A Minibinder Against a Psychrobacter Efflux Protein

The target is an outer membrane efflux protein from Psychrobacter, or possibly one domain of it. The site runs along a largely helical surface that mixes hydrocarbon, polar and charged side chains.

Target sequence: MASSNAQIRQADLSEIEVSDNLLLLVEKNWHDVNNAQSRYQALQSNVDLAAEVLRLRRLGLQEGVNTTVDVVQAQTQSLKARTEQAQAANDYVQSLAALMQSCGTPLAFNAYLNAADIQLPTLYTE

The starting binder has 64 residues and two helices: SEIAKSMLRILKKLQDEDEDEAEELLDIAKGGGDDDDDDVEDELEEILDLIQQLKTTEEFVESL

The predicted pose of the binder on its target:
């Protein structure tokens, strides 16, 4: 009987350890989602600024105060800003997919978010 | 999953447009032959590399 109790205790400890690792993975993925979302939003002002600079450089080219090189440089910076924001959006999608995968099902995902005291916006999906 | 698919569609559309724009700028920069164009060429090549990495990641997410 003591051997059976020791085997039960070892199974319980192994189950706790697996559960802790799963929670750590879910928490890491959740942080990655939030970090990517924050970076996406922060980069929007850079995208807007680079687009405005490009507009002004094109106007200056028309008025003779800027060169074609100035416009090409501004367009390159506008493209760089947009591409960096796309990378942040891609990181968000990757992290969200990993989060859903680590939760197993949408139900487990919702249970984790409720425990973390975070509410998601309502979705039109069933 | 629906949110991820919606973001992926937006990313794919942006990346296609950004790739075309980067290639056009690279052609312009190479045609100029000026020293300032070398810095722009380096940045555009980095941008194209990043776009290719994003395309590979999109394929991975779609396979999930």
């Amino acid at each position: 009987m003591a051997s059976s109790n020791a085997q039960i205790r070892q199974a319980d400890l192994s189950e706790i350890e697996v559960s802790d690792n799963l929670l750590l993975l879910v928490e890491k993925n959740w942080h990655d989602v939030n970090n990517a979302q924050s970076r996406y939003q922060a980069l929007q002002s850079n995208v807007d600024l680079a687009a405005e600079v490009l507009r002004l450089r094109r106007l200056g080219l028309q008025e003779g105060v800027n060169t074609t090189v100035d416009v090409v440089q501004a367009q390159t910076q506008s493209l760089k800003a947009r591409t960096e924001q796309a990378q942040a959006a891609n990181d968000y999608v990757q992290s969200l997919a990993a989060l859903m995968q680590s939760c197993g099902t949408p139900l487990a995902f919702n249970a984790y978010l409720n425990a973390a005291d975070i509410q998601l916006p309502t979705l039109y999906t069933e | 999953s629906e949110i991820a698919k919606s973001m992926l569609r937006i990313l794919k559309k942006l990346q296609d447009e950004d790739e075309d724009e980067a290639e056009e700028l690279l052609d312009i920069a190479k045609g100029g032959g000026d020293d300032d164009d070398d810095d722009v060429e380096d940045e555009l090549e980095e941008i194209l590399d990043l776009i290719q990495q994003l395309k590979t990641t999109e394929e991975f997410v779609e396979s999930l």

All structures and binding effects here are computed, not measured. Residues numbered up to 64 belong to the binder, and all higher numbers to the target. Each mutant is compared with the template, the best design so far.

The first mutant swaps methionine 7 to phenylalanine, glutamate 21 to histidine and valine 40 to glutamine. Met7 lies against Ala89, Tyr92 and Val93, Glu21 bonds to Gln75 and Arg82, and Val40 touches Gln73 and Thr76. With these swaps, predicted binding is reduced. No reliable pose emerges, though losing the charge that pairs with Arg82 is a plausible cost.

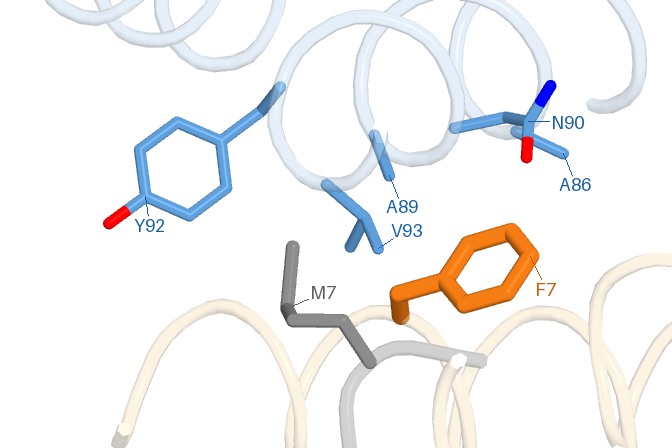
Methionine 7 to phenylalanine near Ala89, Tyr92 and Val93, with the old side chain gray, the new one orange and the target's residues blue. Only one of the repeated predictions is pictured each time, with dashes for its possible hydrogen bonds; only those that persist from model to model count as bonds in the text.

Alanine 22 to phenylalanine is paired with isoleucine 47 to methionine. Ala22 grazes Leu79, while Ile47 rests on Leu79, Lys80 and Thr83. The model indicates greatly impaired binding. The binder's placement is uncertain, and crowding near Leu79 is only a possible cause.

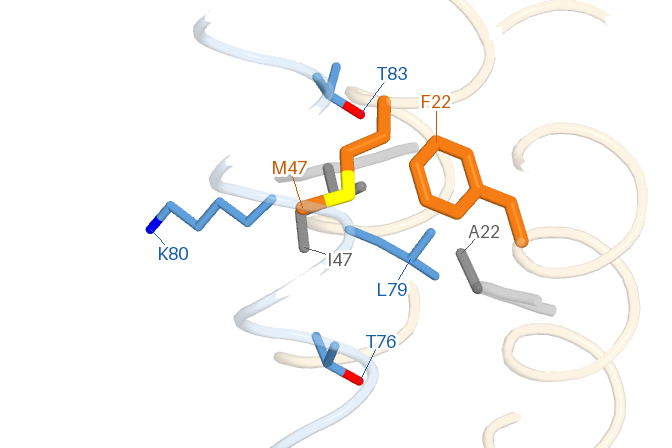
Alanine 22 to phenylalanine and isoleucine 47 to methionine, with Leu79, Lys80 and Thr83.

The next mutant combines alanine 4 to arginine, methionine 7 to phenylalanine and leucine 50 to methionine. Ala4 brushes Leu96, Met7 reaches Val93, and Leu50 covers Thr83 and Gln87. Computed affinity roughly matches the template's. Arg4 finds no lasting partner, Phe7 meets Ala89, Asn90 and Val93, and Met50 keeps Thr83. A ring at position 7 thus seems tolerable here.

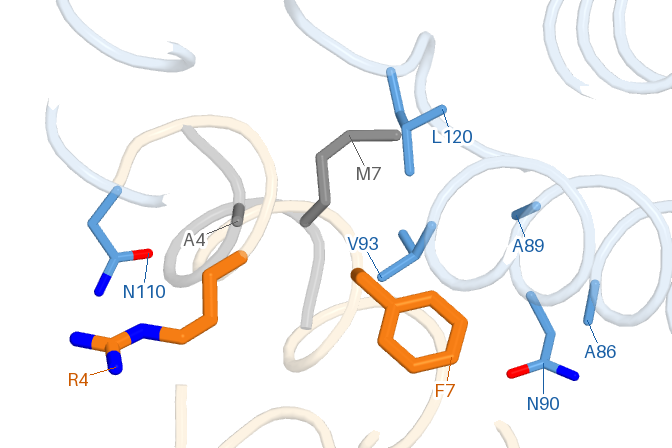
Alanine 4 to arginine and methionine 7 to phenylalanine, overlaid in the new pose with Ala89, Asn90 and Val93.

Aspartate 18 to arginine comes with aspartate 36 to leucine. Asp18 touches Leu79 and forms a salt bridge with Arg82, whereas Asp36 only skims Val69 and Gln73. This binder is predicted to be stronger and becomes the template. Arg18 lies along Leu79 and Arg82, and Leu36 settles on Val69 and Val72. Covering these valines with hydrocarbon may outweigh the lost salt bridge.

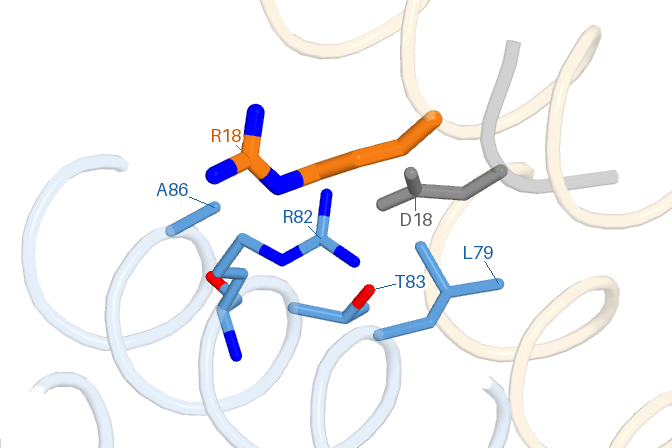
Aspartate 18 to arginine beside Leu79 and Arg82.

Serine 1 to glutamine accompanies alanine 22 to leucine. The old residues make glancing contact with Met100 and Leu79, respectively. If these swaps are made, binding is expected to be far worse. No dependable pose results. Both enlargements of Ala22 have now fared badly, suggesting limited room, although neither was made alone.

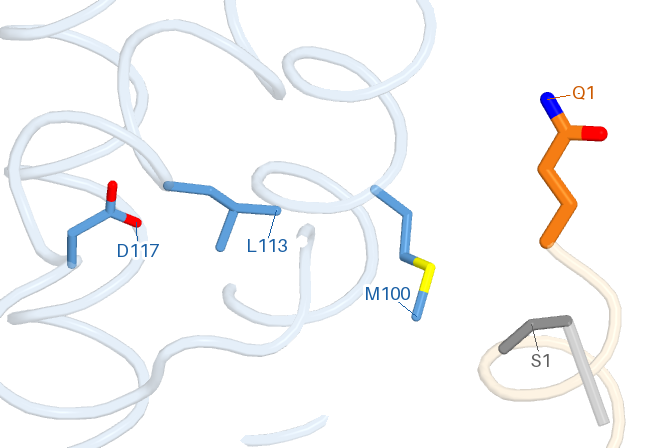
Serine 1 to glutamine near Met100.

Leucine 44 to proline and isoleucine 47 to leucine alter the second helix where it meets Thr76, Leu79, Lys80 and Thr83. With both applied, predicted binding falls sharply. The complex has no trustworthy arrangement. Proline lacks the backbone hydrogen a helix needs, making it the likelier culprit.

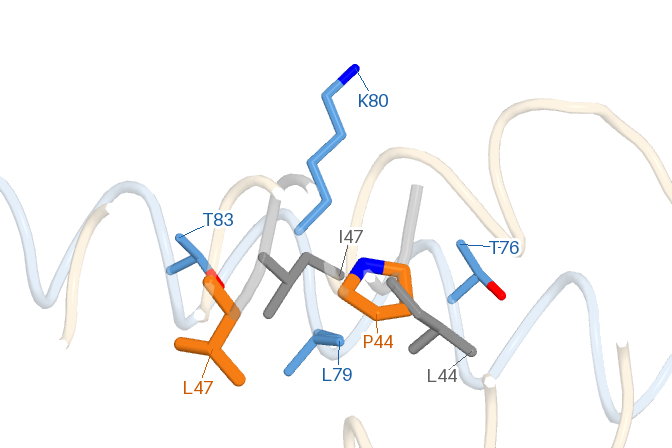
Leucine 44 to proline and isoleucine 47 to leucine, with Thr76, Leu79, Lys80 and Thr83.

Farther along come isoleucine 51 to leucine, leucine 54 to tryptophan and threonine 57 to isoleucine. Ile51 grazes Thr83, Leu54 covers Ala86, Gln87 and Asn90, and Thr57 touches Asn90 and Gln94. The model reports improved binding, and all three swaps are kept. Leu51 rests on Thr83, Trp54 adds a hydrogen bond to Gln87, and Ile57 retains Asn90. The broad ring and closer packing may both contribute.

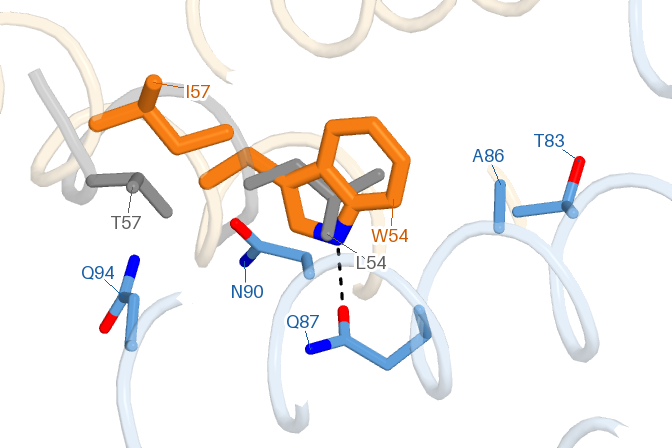
Leucine 54 to tryptophan and threonine 57 to isoleucine, overlaid in the new pose with Gln87, Asn90 and Gln94.

Isoleucine 10 to alanine is combined with arginine 18 to lysine. Ile10 has no persistent target contact, and Arg18 lies on Leu79 and the similarly charged Arg82. Computed affinity drops far below the template's. Ala10 also stays clear, while Lys18 keeps both neighbors and adds Thr83 and Ala86. These contacts do not explain the decline.

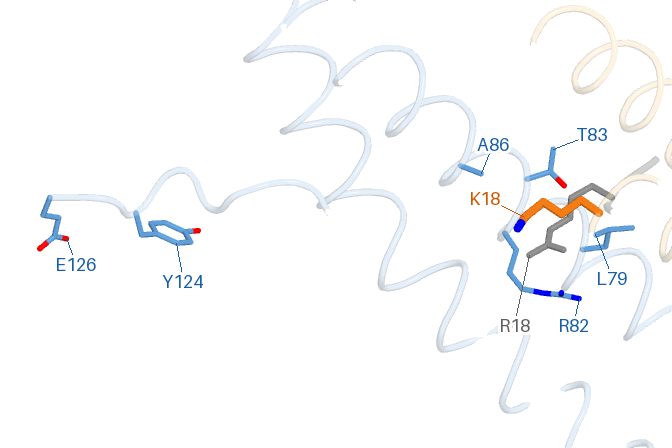
Arginine 18 to lysine near Leu79, Arg82, Thr83 and Ala86.

Arginine 18 to lysine, again beside Leu79 and Arg82, now joins isoleucine 28 to valine, at the edge of Val72. The predicted result is a much weaker binder. Lys18 adds Thr83, and Val28 remains peripheral. Elsewhere Leu11 leaves Val93, Val40 leaves Thr76 and Leu50 leaves Gln87, suggesting a generally looser fit.

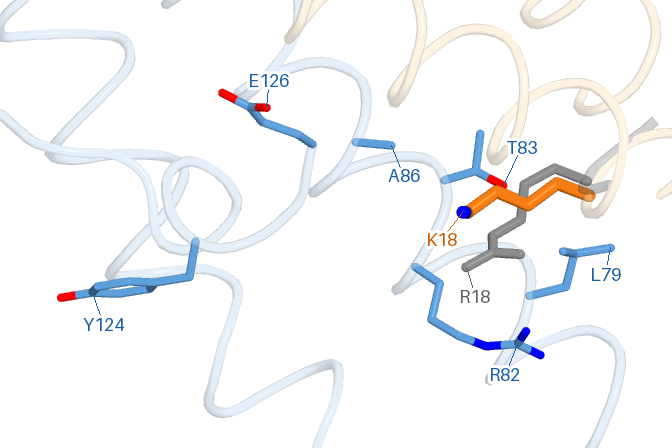
Arginine 18 to lysine beside Leu79, Arg82 and Thr83.

Another mutant pairs that same arginine 18 to lysine swap with isoleucine 57 to threonine, where Ile57 touches Asn90. If both are made, the binder is expected to bind worse. Lys18 again reaches Thr83 and Ala86, and Thr57 hydrogen-bonds to Gln94. However, Leu50 and Trp54 lose their packing and hydrogen bond with Gln87, which may account for the cost.

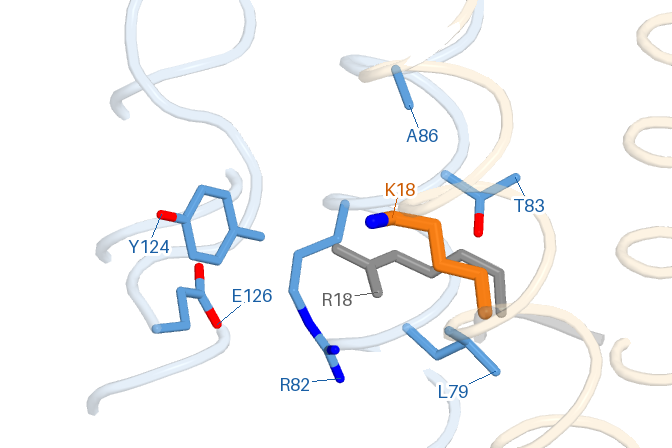
Arginine 18 to lysine with Arg82, Thr83 and Ala86.

Glutamate 43 to valine is next, together with isoleucine 57 to threonine. Glu43 hydrogen-bonds to Gln77, and Ile57 sits on Asn90. With these swaps, predicted binding is enhanced, giving a new template. Val43 lies against Thr76 and Lys80, while Thr57 bonds to Asn90 and touches Gln94. Valine probably suits the threonine's methyl group and the lysine's hydrocarbon stem, though its effect is not isolated.

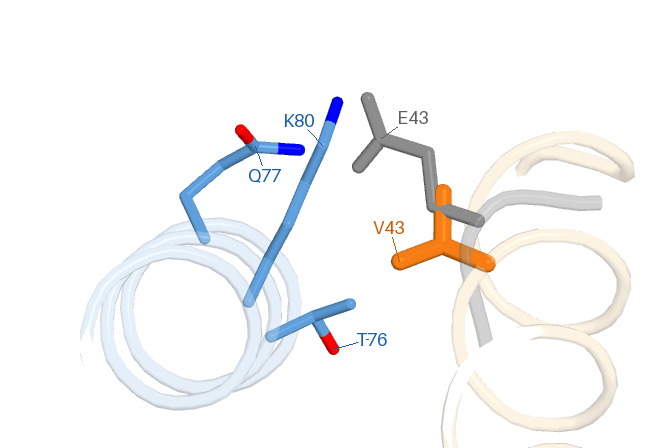
Glutamate 43 to valine near Thr76, Gln77 and Lys80.

Leucine 14 to valine, glutamate 21 to glutamine and leucine 44 to phenylalanine arrive together. Leu14 touches Ala86 and Glu126, Glu21 bonds to Gln75 and Arg82, and Leu44 rests on Thr76. Modelled binding is severely impaired. The binder shifts, with Val14 moving to Ala89 and Phe44 off the target. Gln21 bonds to Thr83 and the backbone of Arg82, but these neutral bonds may be poor substitutes for a salt bridge.

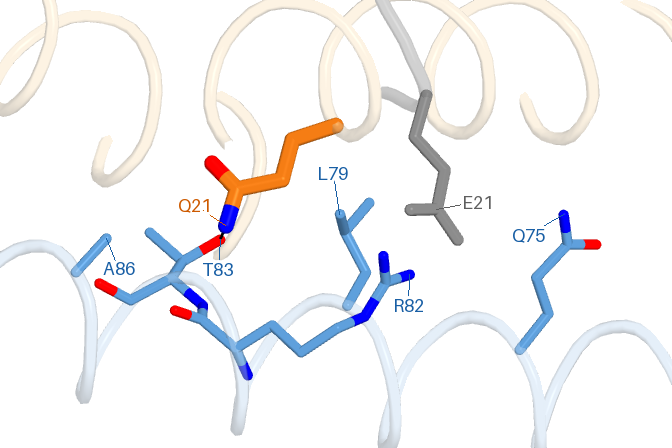
Glutamate 21 to glutamine with Gln75, Arg82 and Thr83.

Leucine 44 to glycine and leucine 50 to phenylalanine replace side chains that touch Thr76 and Gln87, respectively. Predicted affinity is far lower than the template's. No convincing pose is found. Glycine may loosen the helix, but since the helix-compatible phenylalanine also featured in a poor mutant, leucine's shape may matter at position 44 too.

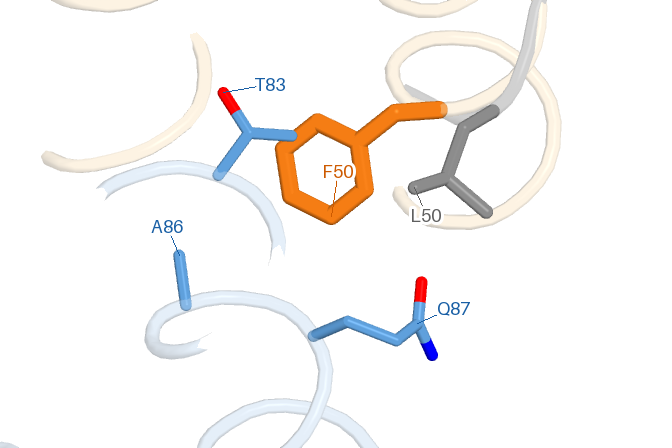
Leucine 50 to phenylalanine, superimposed on the template's pose with Thr83, Ala86 and Gln87.

Isoleucine 10 to valine accompanies leucine 51 to aspartate. Ile10 brushes Leu123, and Leu51 contacts Thr83. The modelled binder is comparable to the template, which stays. Neither new residue holds a steady contact, while Leu25 gains Val72 and Thr76 and Val43 gains Leu79. This extra packing may offset what Met7 and Leu11 lose around Val93 and Leu96.

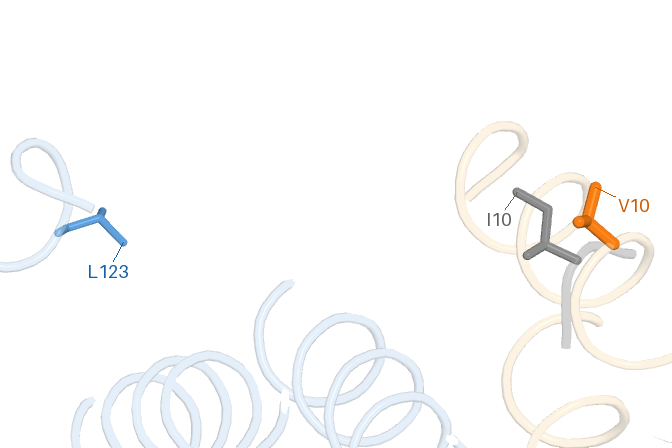
Isoleucine 10 to valine near Leu123.

Arginine 18 to lysine is now paired with tryptophan 54 to isoleucine. In this template, Arg18 bonds to Glu126 and the backbone of Arg82, and Trp54 covers Ala86 and Asn90 while bonding to Gln87. With both swaps made, the binder is expected to bind better, and it becomes the template. The pose shifts, leaving Lys18 at the margin and Ile54 on Asn90. Ile28 gains Val72, Val43 gains Leu79 and Leu50 gains Ala86, while Val40 and Leu44 leave Thr76. Smaller side chains may let the helices reseat, and lysine's mixed history suggests that its value depends on context.

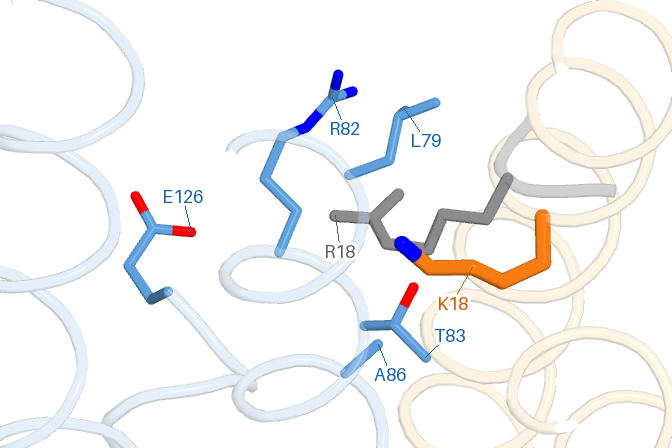
Arginine 18 to lysine with Arg82, Ala86 and Glu126.

Leucine 11 to tryptophan comes with phenylalanine 60 to tyrosine. Leu11 rests on Val93, and Phe60 on Ala97, Ala98 and Gln101. With these applied, predicted binding is greatly reduced. Both keep their neighbors, and they add hydrogen bonds to Asn90 and Gln101, respectively. The contacts offer no clear reason for the loss.

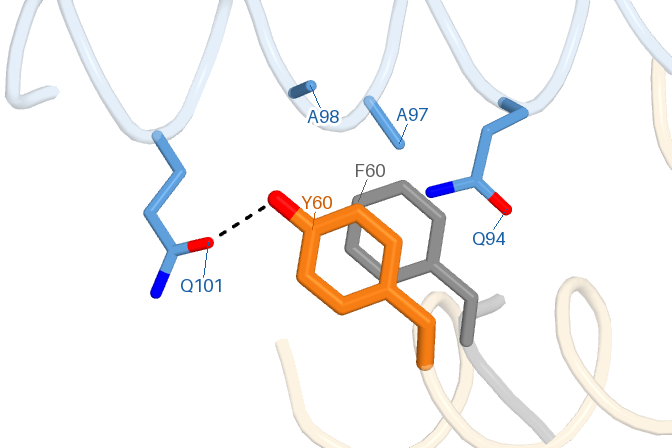
Phenylalanine 60 to tyrosine near Ala97, Ala98 and Gln101.

Leucine 14 to isoleucine is joined by aspartate 39 to leucine. Leu14 covers Ala86, Ala89 and Asn90, and Asp39 skims Thr76. The model shows essentially unaltered binding, so the template stands. Ile14 draws back from the alanines while Leu39 settles on Thr76 and Gln77, a loss and a gain that may cancel.

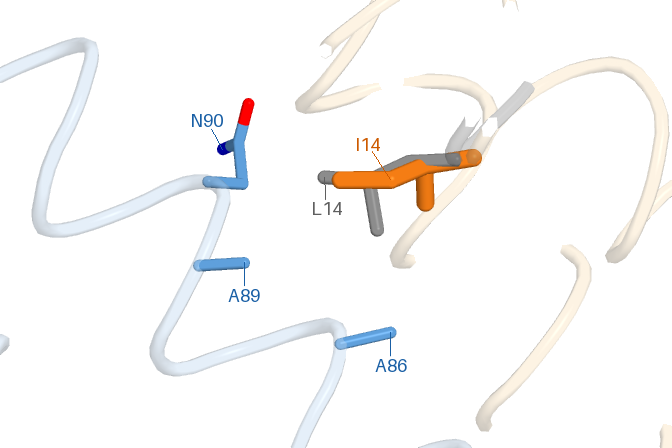
Leucine 14 to isoleucine beside Ala86, Ala89 and Asn90.

The best design differs from the start by Lys18, Leu36, Val43, Leu51 and Ile54. It is predicted to bind far better, with a confidently modelled interface.

Final sequence: SEIAKSMLRILKKLQDEKEDEAEELLDIAKGGGDDLDDDVEDVLEEILDLLQQIKTTEEFVESL

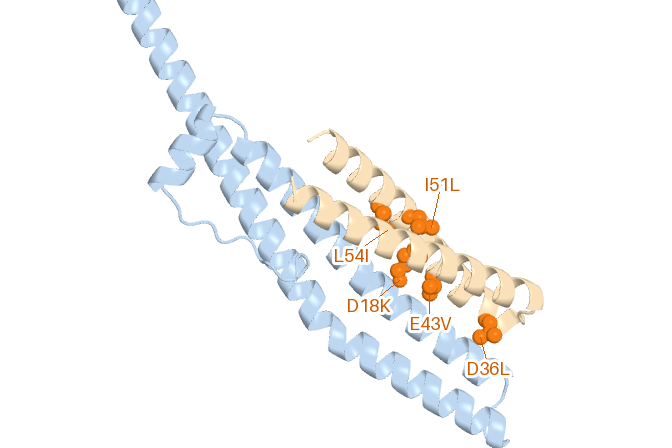
The final complex, with the target pale blue, the binder pale orange and the changed side chains as orange spheres.

The predictions favor a long strip of mostly medium-sized hydrophobic side chains. Leu36 and Ile28 cover Val72, while Leu25, Val43 and Ile47 span Thr76 to Thr83. Leu14, Leu50 and Ile54 gather around Ala86 and Asn90. Ile3, Met7, Ile10, Leu11, Phe60 and Leu64 cover the stretch from Val93 to Gln101. Polar partners complete the fit: acidic Glu21 and Glu46 for Arg82 and Lys80, and the hydrogen-bonding Glu24, Gln53 and Thr57 for Gln75, Gln87 and Asn90.

The predictions argue against enlarging Ala22, removing the charge of Glu21, replacing Ile47 or Leu44 (especially with a helix breaker), or combining Trp11 with Tyr60. Because every swap came with others, these cautions apply most firmly to the combinations tried.